A histidine on a helix, next to a beta strand, marks this binding site on the target, a Vibrio universal stress protein. The binder is a 63-residue minibinder. Every structure here is modelled, and every verdict on binding is a prediction drawn from those models, not a measurement.

Target sequence: MYLYPTVLVAINPNDLHAKQLIIKAATIAKQNQAELHLAYVEKGIFNIHYLYRDEGLFNFHPGKELDRIQQLHELSQSSPYPVKNIHFAAGEVIKHLEDLIDEVEAKLVIVGHKNKLTHFFGGIEKDLSADLHCDVLQVHCFD

Starting binder: MSRDKRATIENDNGRRAIVVASADDPSIRITIPIDAGDTSKEVAEKFEEAVEKMEEILEEMEQ

Modelled complex:
């Protein structure tokens, strides 16, 4: 019997440890025969308030954002276990992560130890709604 | 209706596609296939094109 039919890994492709994180997430997903989903949630550009052009507040910066999308796609292709979907969202990080968890019915979320989704001394589980019934695994990665 | 967007690269039995949808109404969506020969840079460029097209659609819906 497998614990996790769907696993979501929250990952920043610019993170020094992104490769270690996806390898560990892929291993866990394989052990559970799970659907593996990648998520990148960024505070900023994908926030619709920046794309809404009423006041000229949108500044599209294609260099950095394009690199991150390219890097995340490259990262997904390096996974030793098939990635089902790659999700991109911008704005309120915890809110979008909760929406993704609910939408894909993830039962495990995997994050890195220096991920913005965790406070220095608090876990992401403090920020997620208890109604989601999703386990959180914080992975320590080494240089 | 907000202009919030969600984007996904979907994998359907090895057939990959970029899907950009309205966050408020996911039935409003654009799907662009990812070709087998596409590099990661080409995928990112298709993603940006899809986002731009969805913004145009959402702008028209506000008229």
């Amino acid at each position: 019997m497998y614990l996790y039919p769907t696993v979501l890994v929250a990952i920043n492709p610019n993170d020094l440890h992104a490769k270690q994180l996806i390898i560990k997430a892929a291993t866990i997903a394989k052990q559970n025969q799970a659907e593996l989903h990648l998520a990148y949630v960024e505070k900023g550009i994908f926030n619709i308030h920046y794309l809404y052009r009423d006041e000229g507040l949108f500044n599209f910066h294609p260099g950095k954002e394009l690199d991150r999308i390219q890097q995340l796609h490259e990262l997904s292709q390096s996974s030793p276990y098939p990635v089902k979907n790659i999700h991109f969202a911008a704005g309120e990080v915890i809110k979008h992560l909760e929406d993704l968890i609910d939408e894909v019915e993830a039962k495990l979320v995997i994050v890195g130890h220096k991920n913005k989704l965790t406070h220095f001394f608090g876990g992401i589980e403090k920020d997620l709604s208890a109604d989601l019934h999703c386990d959180v695994l914080q992975v320590h990665c080494f240089d | 209706m907000s202009r919030d967007k969600r984007a996904t690269i979907e994998n359907d039995n090895g057939r990959r596609a970029i899907v950009v949808a309205s966050a408020d109404d996911p039935s409003i969506r654009i799907t662009i296939p990812i070709d087998a020969g596409d590099t990661s840079k080409e995928v990112a460029e298709k993603f940006e094109e899809a986002v731009e097209k969805m913004e145009e659609i959402l702008e028209e819906m506000e008229q």

Each design is compared with the reference, the best version so far. At first that is the starting binder, which has no reliable placement on the target.

Is the effect of E10N on affinity positive, negative or null? Essentially null, by prediction, so the reference stays. The asparagine removes a negative charge from the binder's first strand and only grazes target K84 and N85.

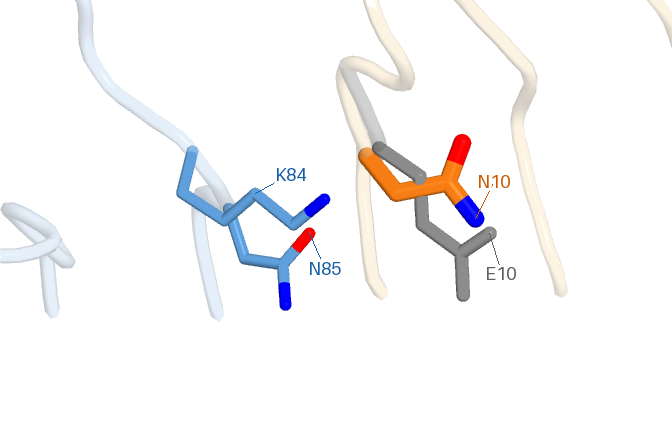
E10N beside target K84 and N85; close-ups show the old side chain in gray, the new in orange and target residues in blue. The close-ups each come from a single predicted structure, whose polar contacts are dashed; the text counts only contacts that most of the models share.

Do K5I and E48L make this a weaker or a stronger binder? Stronger, in the model, and both carry forward. Binder I5, on the first strand, skims target F88, A89 and A90, while helix residue L48 holds no steady contact. Both trade charge for a nonpolar side chain, but such sparse contacts do not explain the gain.

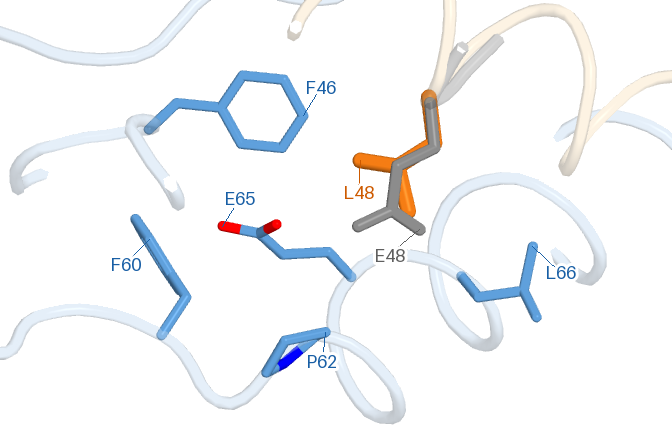
E48L with target F46, F60, P62, E65 and L66.

Tighter or looser binding after T8A and K41Y? Neither is predicted, and the reference stands. On the first strand, alanine still touches target H87 but loses threonine's hydrogen bond to it and its contact with N85. On the helix, tyrosine keeps lysine's contact with target Q70 and adds L66. Loss and gain may cancel, or both may be minor.

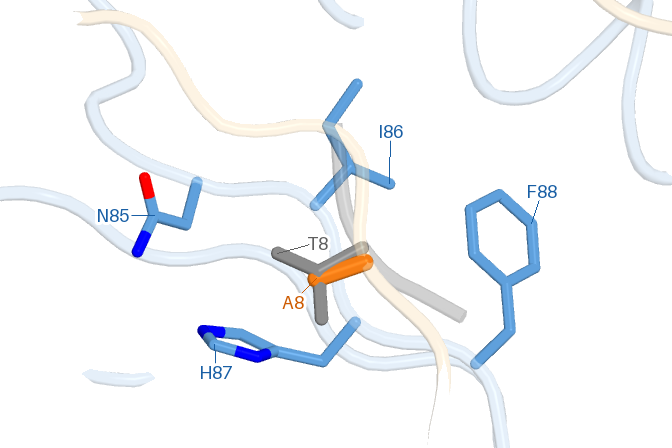
T8A with target N85, I86, H87 and F88.

Would I5L and E10D leave the design binding any differently from the reference? Yes, more weakly by prediction, so both are dropped. In the reference's first strand, I5 lightly brushes the target and E10 rests against target N85. The variant cannot be placed reliably, and either altered branching or the shorter acid could be responsible.

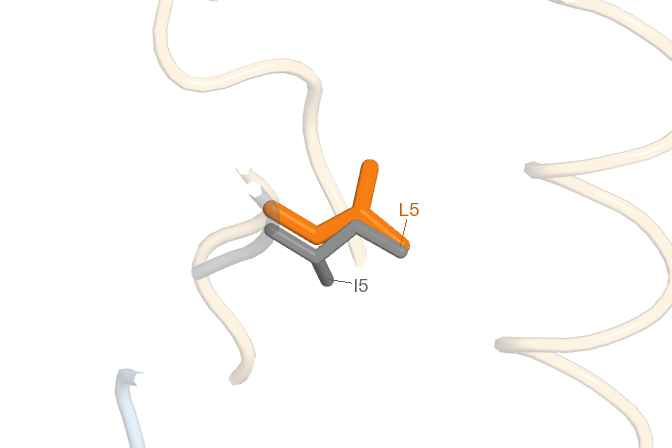
I5L, with no target residue near enough to draw.

Are A44W and E55F favourable or unfavourable for binding? Highly unfavourable in the model, and neither is kept. On the reference's helix, A44 nestles among target L66, I69 and Q70, and E55 touches target H49. No dependable pose remains, plausibly because tryptophan cannot fit where a methyl group sits, though E55F may contribute.

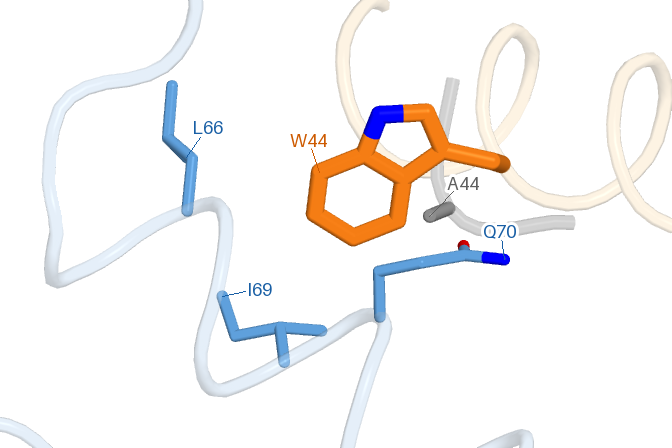
A44W among target L66, I69 and Q70.

Is the effect of S40L and K41E positive, negative or null? Strongly negative for predicted affinity, so the reference holds. Binder helix residue S40 hydrogen-bonds to target H73 and Q77, and its neighbour K41 lies against target Q70. Leucine lacks serine's hydroxyl and glutamate reverses a charge; either might explain why the pose becomes uncertain.

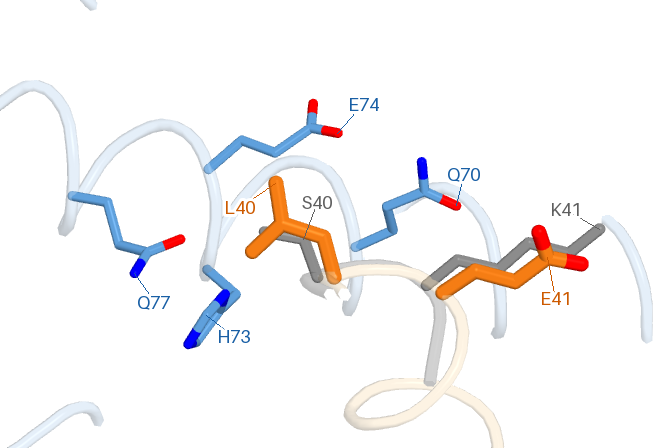
S40L and K41E laid onto the reference's pose, with target Q70, H73, E74 and Q77.

Does I9V weaken or strengthen binding? It is predicted to weaken it, so isoleucine stays. Binder I9 pairs its strand backbone with target I86 and packs against I86 and H73. Valine is just one carbon smaller, yet no reliable pose survives, suggesting that this space needs filling precisely.

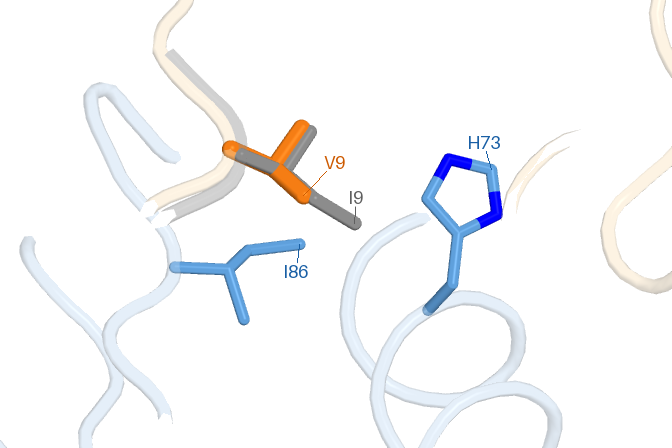
I9V with target H73 and I86.

Tighter or looser after K41F? Neither, really, by prediction, and lysine remains. Like tyrosine, phenylalanine at this helix position reaches target L66 as well as Q70. The extra aromatic contact appears to buy little.

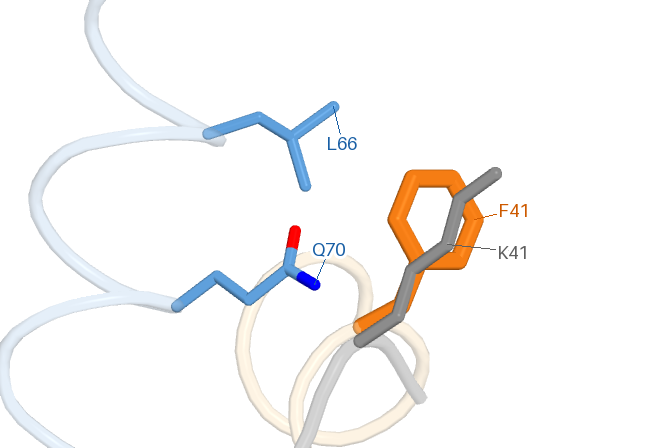
K41F with target L66 and Q70.

Would T8E and S40L make the design bind differently? Yes, far more weakly in the model, and both are discarded. They remove the strand hydroxyl that bonds to target H87 and the helix hydroxyl near target H73 and Q77, leaving no trustworthy placement. S40L is common to two large losses, although neither isolates it.

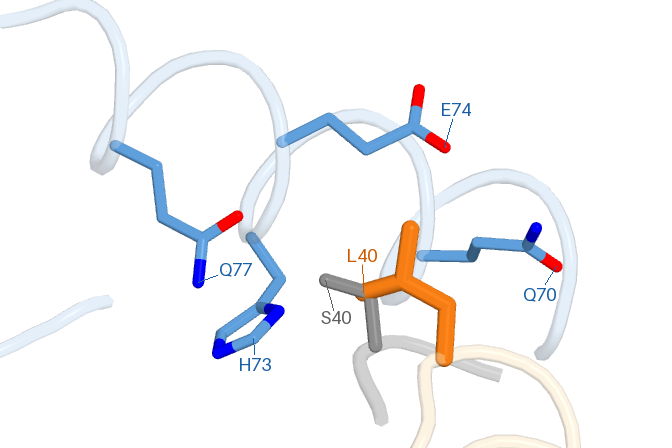
S40L with target Q70, H73, E74 and Q77.

Is the effect of R3V and E55R positive, negative or null? About null for computed affinity, so the reference is unchanged. Binder loop residue R3 only brushes target N47 and Y50, and valine makes no lasting contact. On the helix, R55 exchanges glutamate's contact with target H49 for a glancing one with F46. Both positions seem tolerant here.

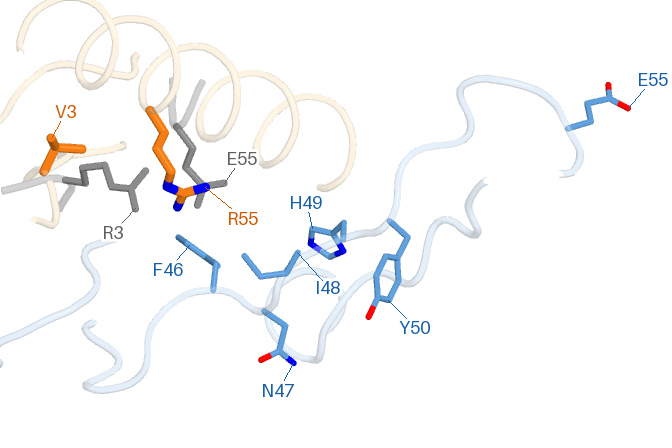
E55R and R3V with target F46, N47, I48, H49 and Y50.

Does V43H make a weaker or a stronger binder? A much weaker one, by prediction, and valine stays. From the binder's helix, V43 presses against target H73. With histidine the pose is uncertain, perhaps because a larger, polar ring does not suit that spot.

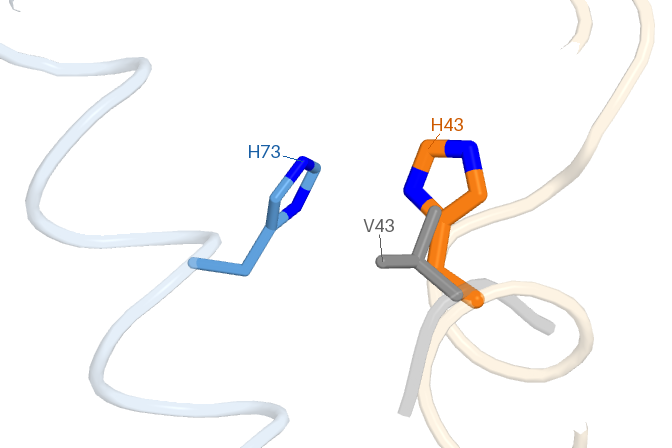
V43H laid onto the reference's pose, with target H73.

Are T8S and E55Q favourable or harmful? They are predicted to be neutral, and neither carries forward. On the strand, serine gives up threonine's hydrogen bond to target H87 and only skims I86, H87 and F88. On the helix, glutamine touches target I48 instead of H49. Binder R6 leaves target L100 and gains a salt bridge to D99, which may compensate.

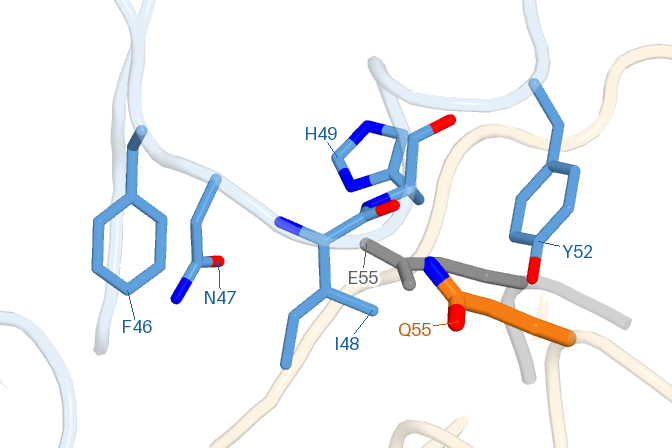
E55Q with target F46, N47, I48, H49 and Y52.

Tighter or looser after R16Q? Much tighter in the model, and this becomes the reference. On the binder's second strand, arginine hydrogen-bonds to target H73, whereas glutamine bonds to both H73 and Q77. Its shorter, neutral amide can donate and accept hydrogen bonds, which may suit this pair. Binder N11 also gains contacts with target V83 and K84, though some contacts elsewhere lapse.

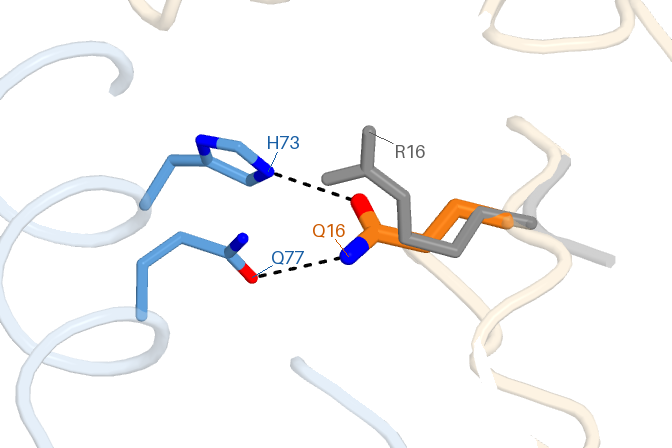
R16Q with target H73 and Q77.

Would F47L and E52D alter binding? Yes, it is predicted to be stronger, and both helix changes join the reference. Leucine keeps phenylalanine's nonpolar partners, target I69 and F88. Where E52 has no stable contact, D52 touches target H49 and hydrogen-bonds to H61. Binder L48 also meets target F46. The helix may seat better, but neither change can claim the credit alone.

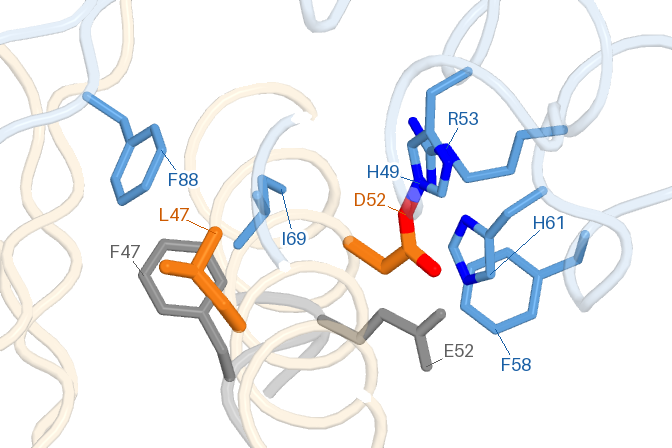
F47L and E52D with target H49, R53, F58, H61, I69 and F88.

Is S40L alone a favourable or an unfavourable change? Very unfavourable for modelled binding, so serine stays. Leucine on the helix still touches target H73 and E74, but the hydrogen bonds to H73 and Q77 vanish, and binder L48 and V51 lose target F46. Nonpolar bulk appears a poor substitute for a small hydroxyl here.

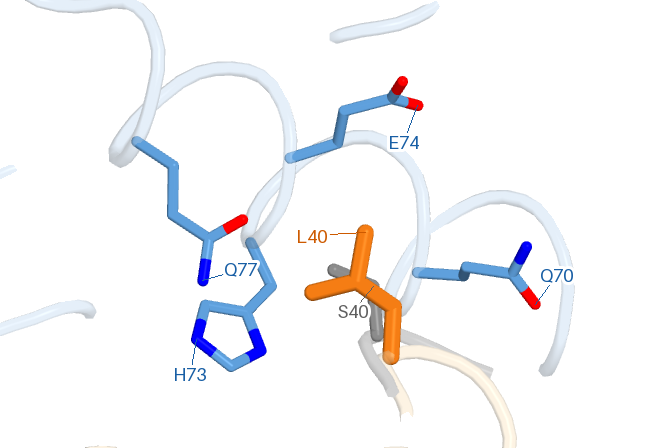
S40L beside target Q70, H73, E74 and Q77.

Is the effect of I9Y and D52N positive, negative or null? Sharply negative, by prediction, and the reference stands. No reliable pose emerges. Tyrosine may crowd the strand position where I9 meets target H73, I86 and F88, while asparagine removes the helix's charge beside target H49 and H61.

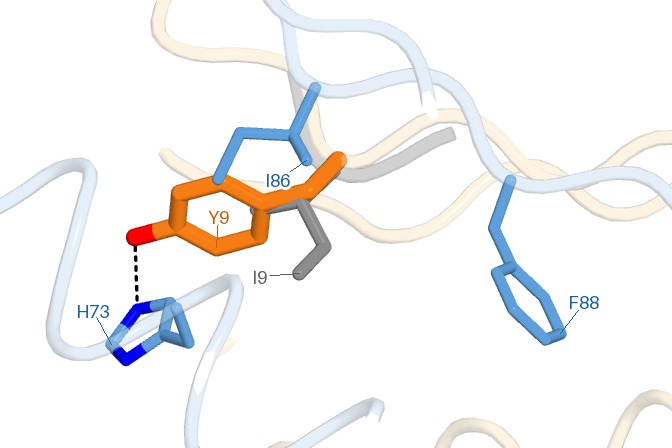
I9Y with target H73, I86 and F88.

Do A44V and E59D weaken or strengthen binding? They weaken it greatly in the model and are dropped. The design has no convincing placement. Of the two helix residues, E59 only grazes target R53, while A44 sits against target L66, I69 and Q70. Added bulk at 44 is the likelier cause, as with tryptophan.

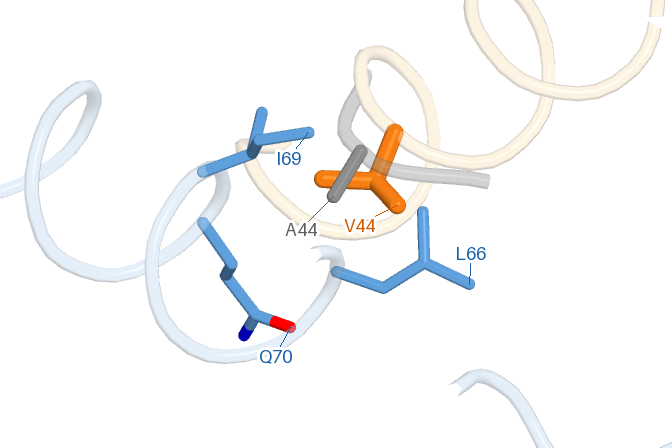
A44V among target L66, I69 and Q70.

Tighter or looser after V51L and E55D? Looser, by prediction, so neither helix change is kept. Aspartate preserves glutamate's salt bridge to target R53, but L51 lacks valine's contact with target F46, and binder L48 loses it too. Poorer packing around that ring may account for the drop.

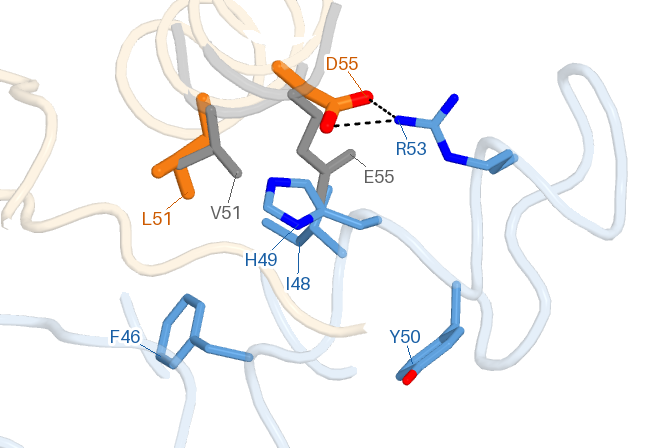
E55D and V51L with target F46, I48, H49, Y50 and R53.

Would T8N and N11R leave the design binding any differently? Yes, more weakly in the model, and the reference remains. On the first strand, N8 hydrogen-bonds to target N85 instead of H87. Binder R11 keeps the backbone pairing with target K84 and reaches Q77, but loses asparagine's packing against K84 and its bond to the V83 backbone. The new bonds apparently do not repay the losses.

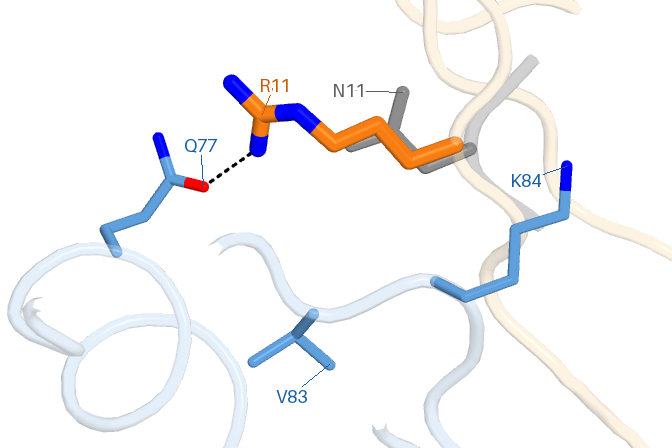
N11R with target Q77, V83 and K84.

Which design comes out best overall? The one carrying K5I, R16Q, F47L, E48L and E52D. It has a confidently modelled interface and is predicted to bind far better than the start.

Its sequence: MSRDIRATIENDNGRQAIVVASADDPSIRITIPIDAGDTSKEVAEKLLEAVDKMEEILEEMEQ

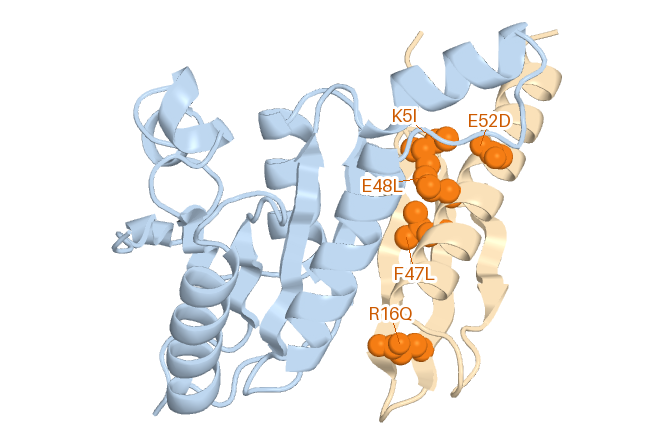
The final complex, with the target in pale blue, the binder in pale orange and side chains that differ from the start as orange spheres.

So what does this target want from a binder? The predictions favour a strand that pairs with the target's own, through backbone bonds from binder A7, I9 and N11 to target F88, I86 and K84. Isoleucine fares best among the residues tried at 9. Around target H73 and Q77, they favour neutral hydrogen-bonding groups, binder S40 and Q16, with compact, nonpolar V43 alongside.

Along the binder's helix, the favoured arrangement has small A44 against the target's helix, and aliphatic L47, L48 and V51 covering target F46, L66, I69 and F88. Acids follow: binder D52 near target H49 and H61, and binder E55 and E56 paired with target R53.

The predictions argue against leucine at binder position 40, histidine at 43 and valine at 9. Less certainly, since these changes come in pairs, they also disfavour larger side chains at 9, 11, 44 and 51.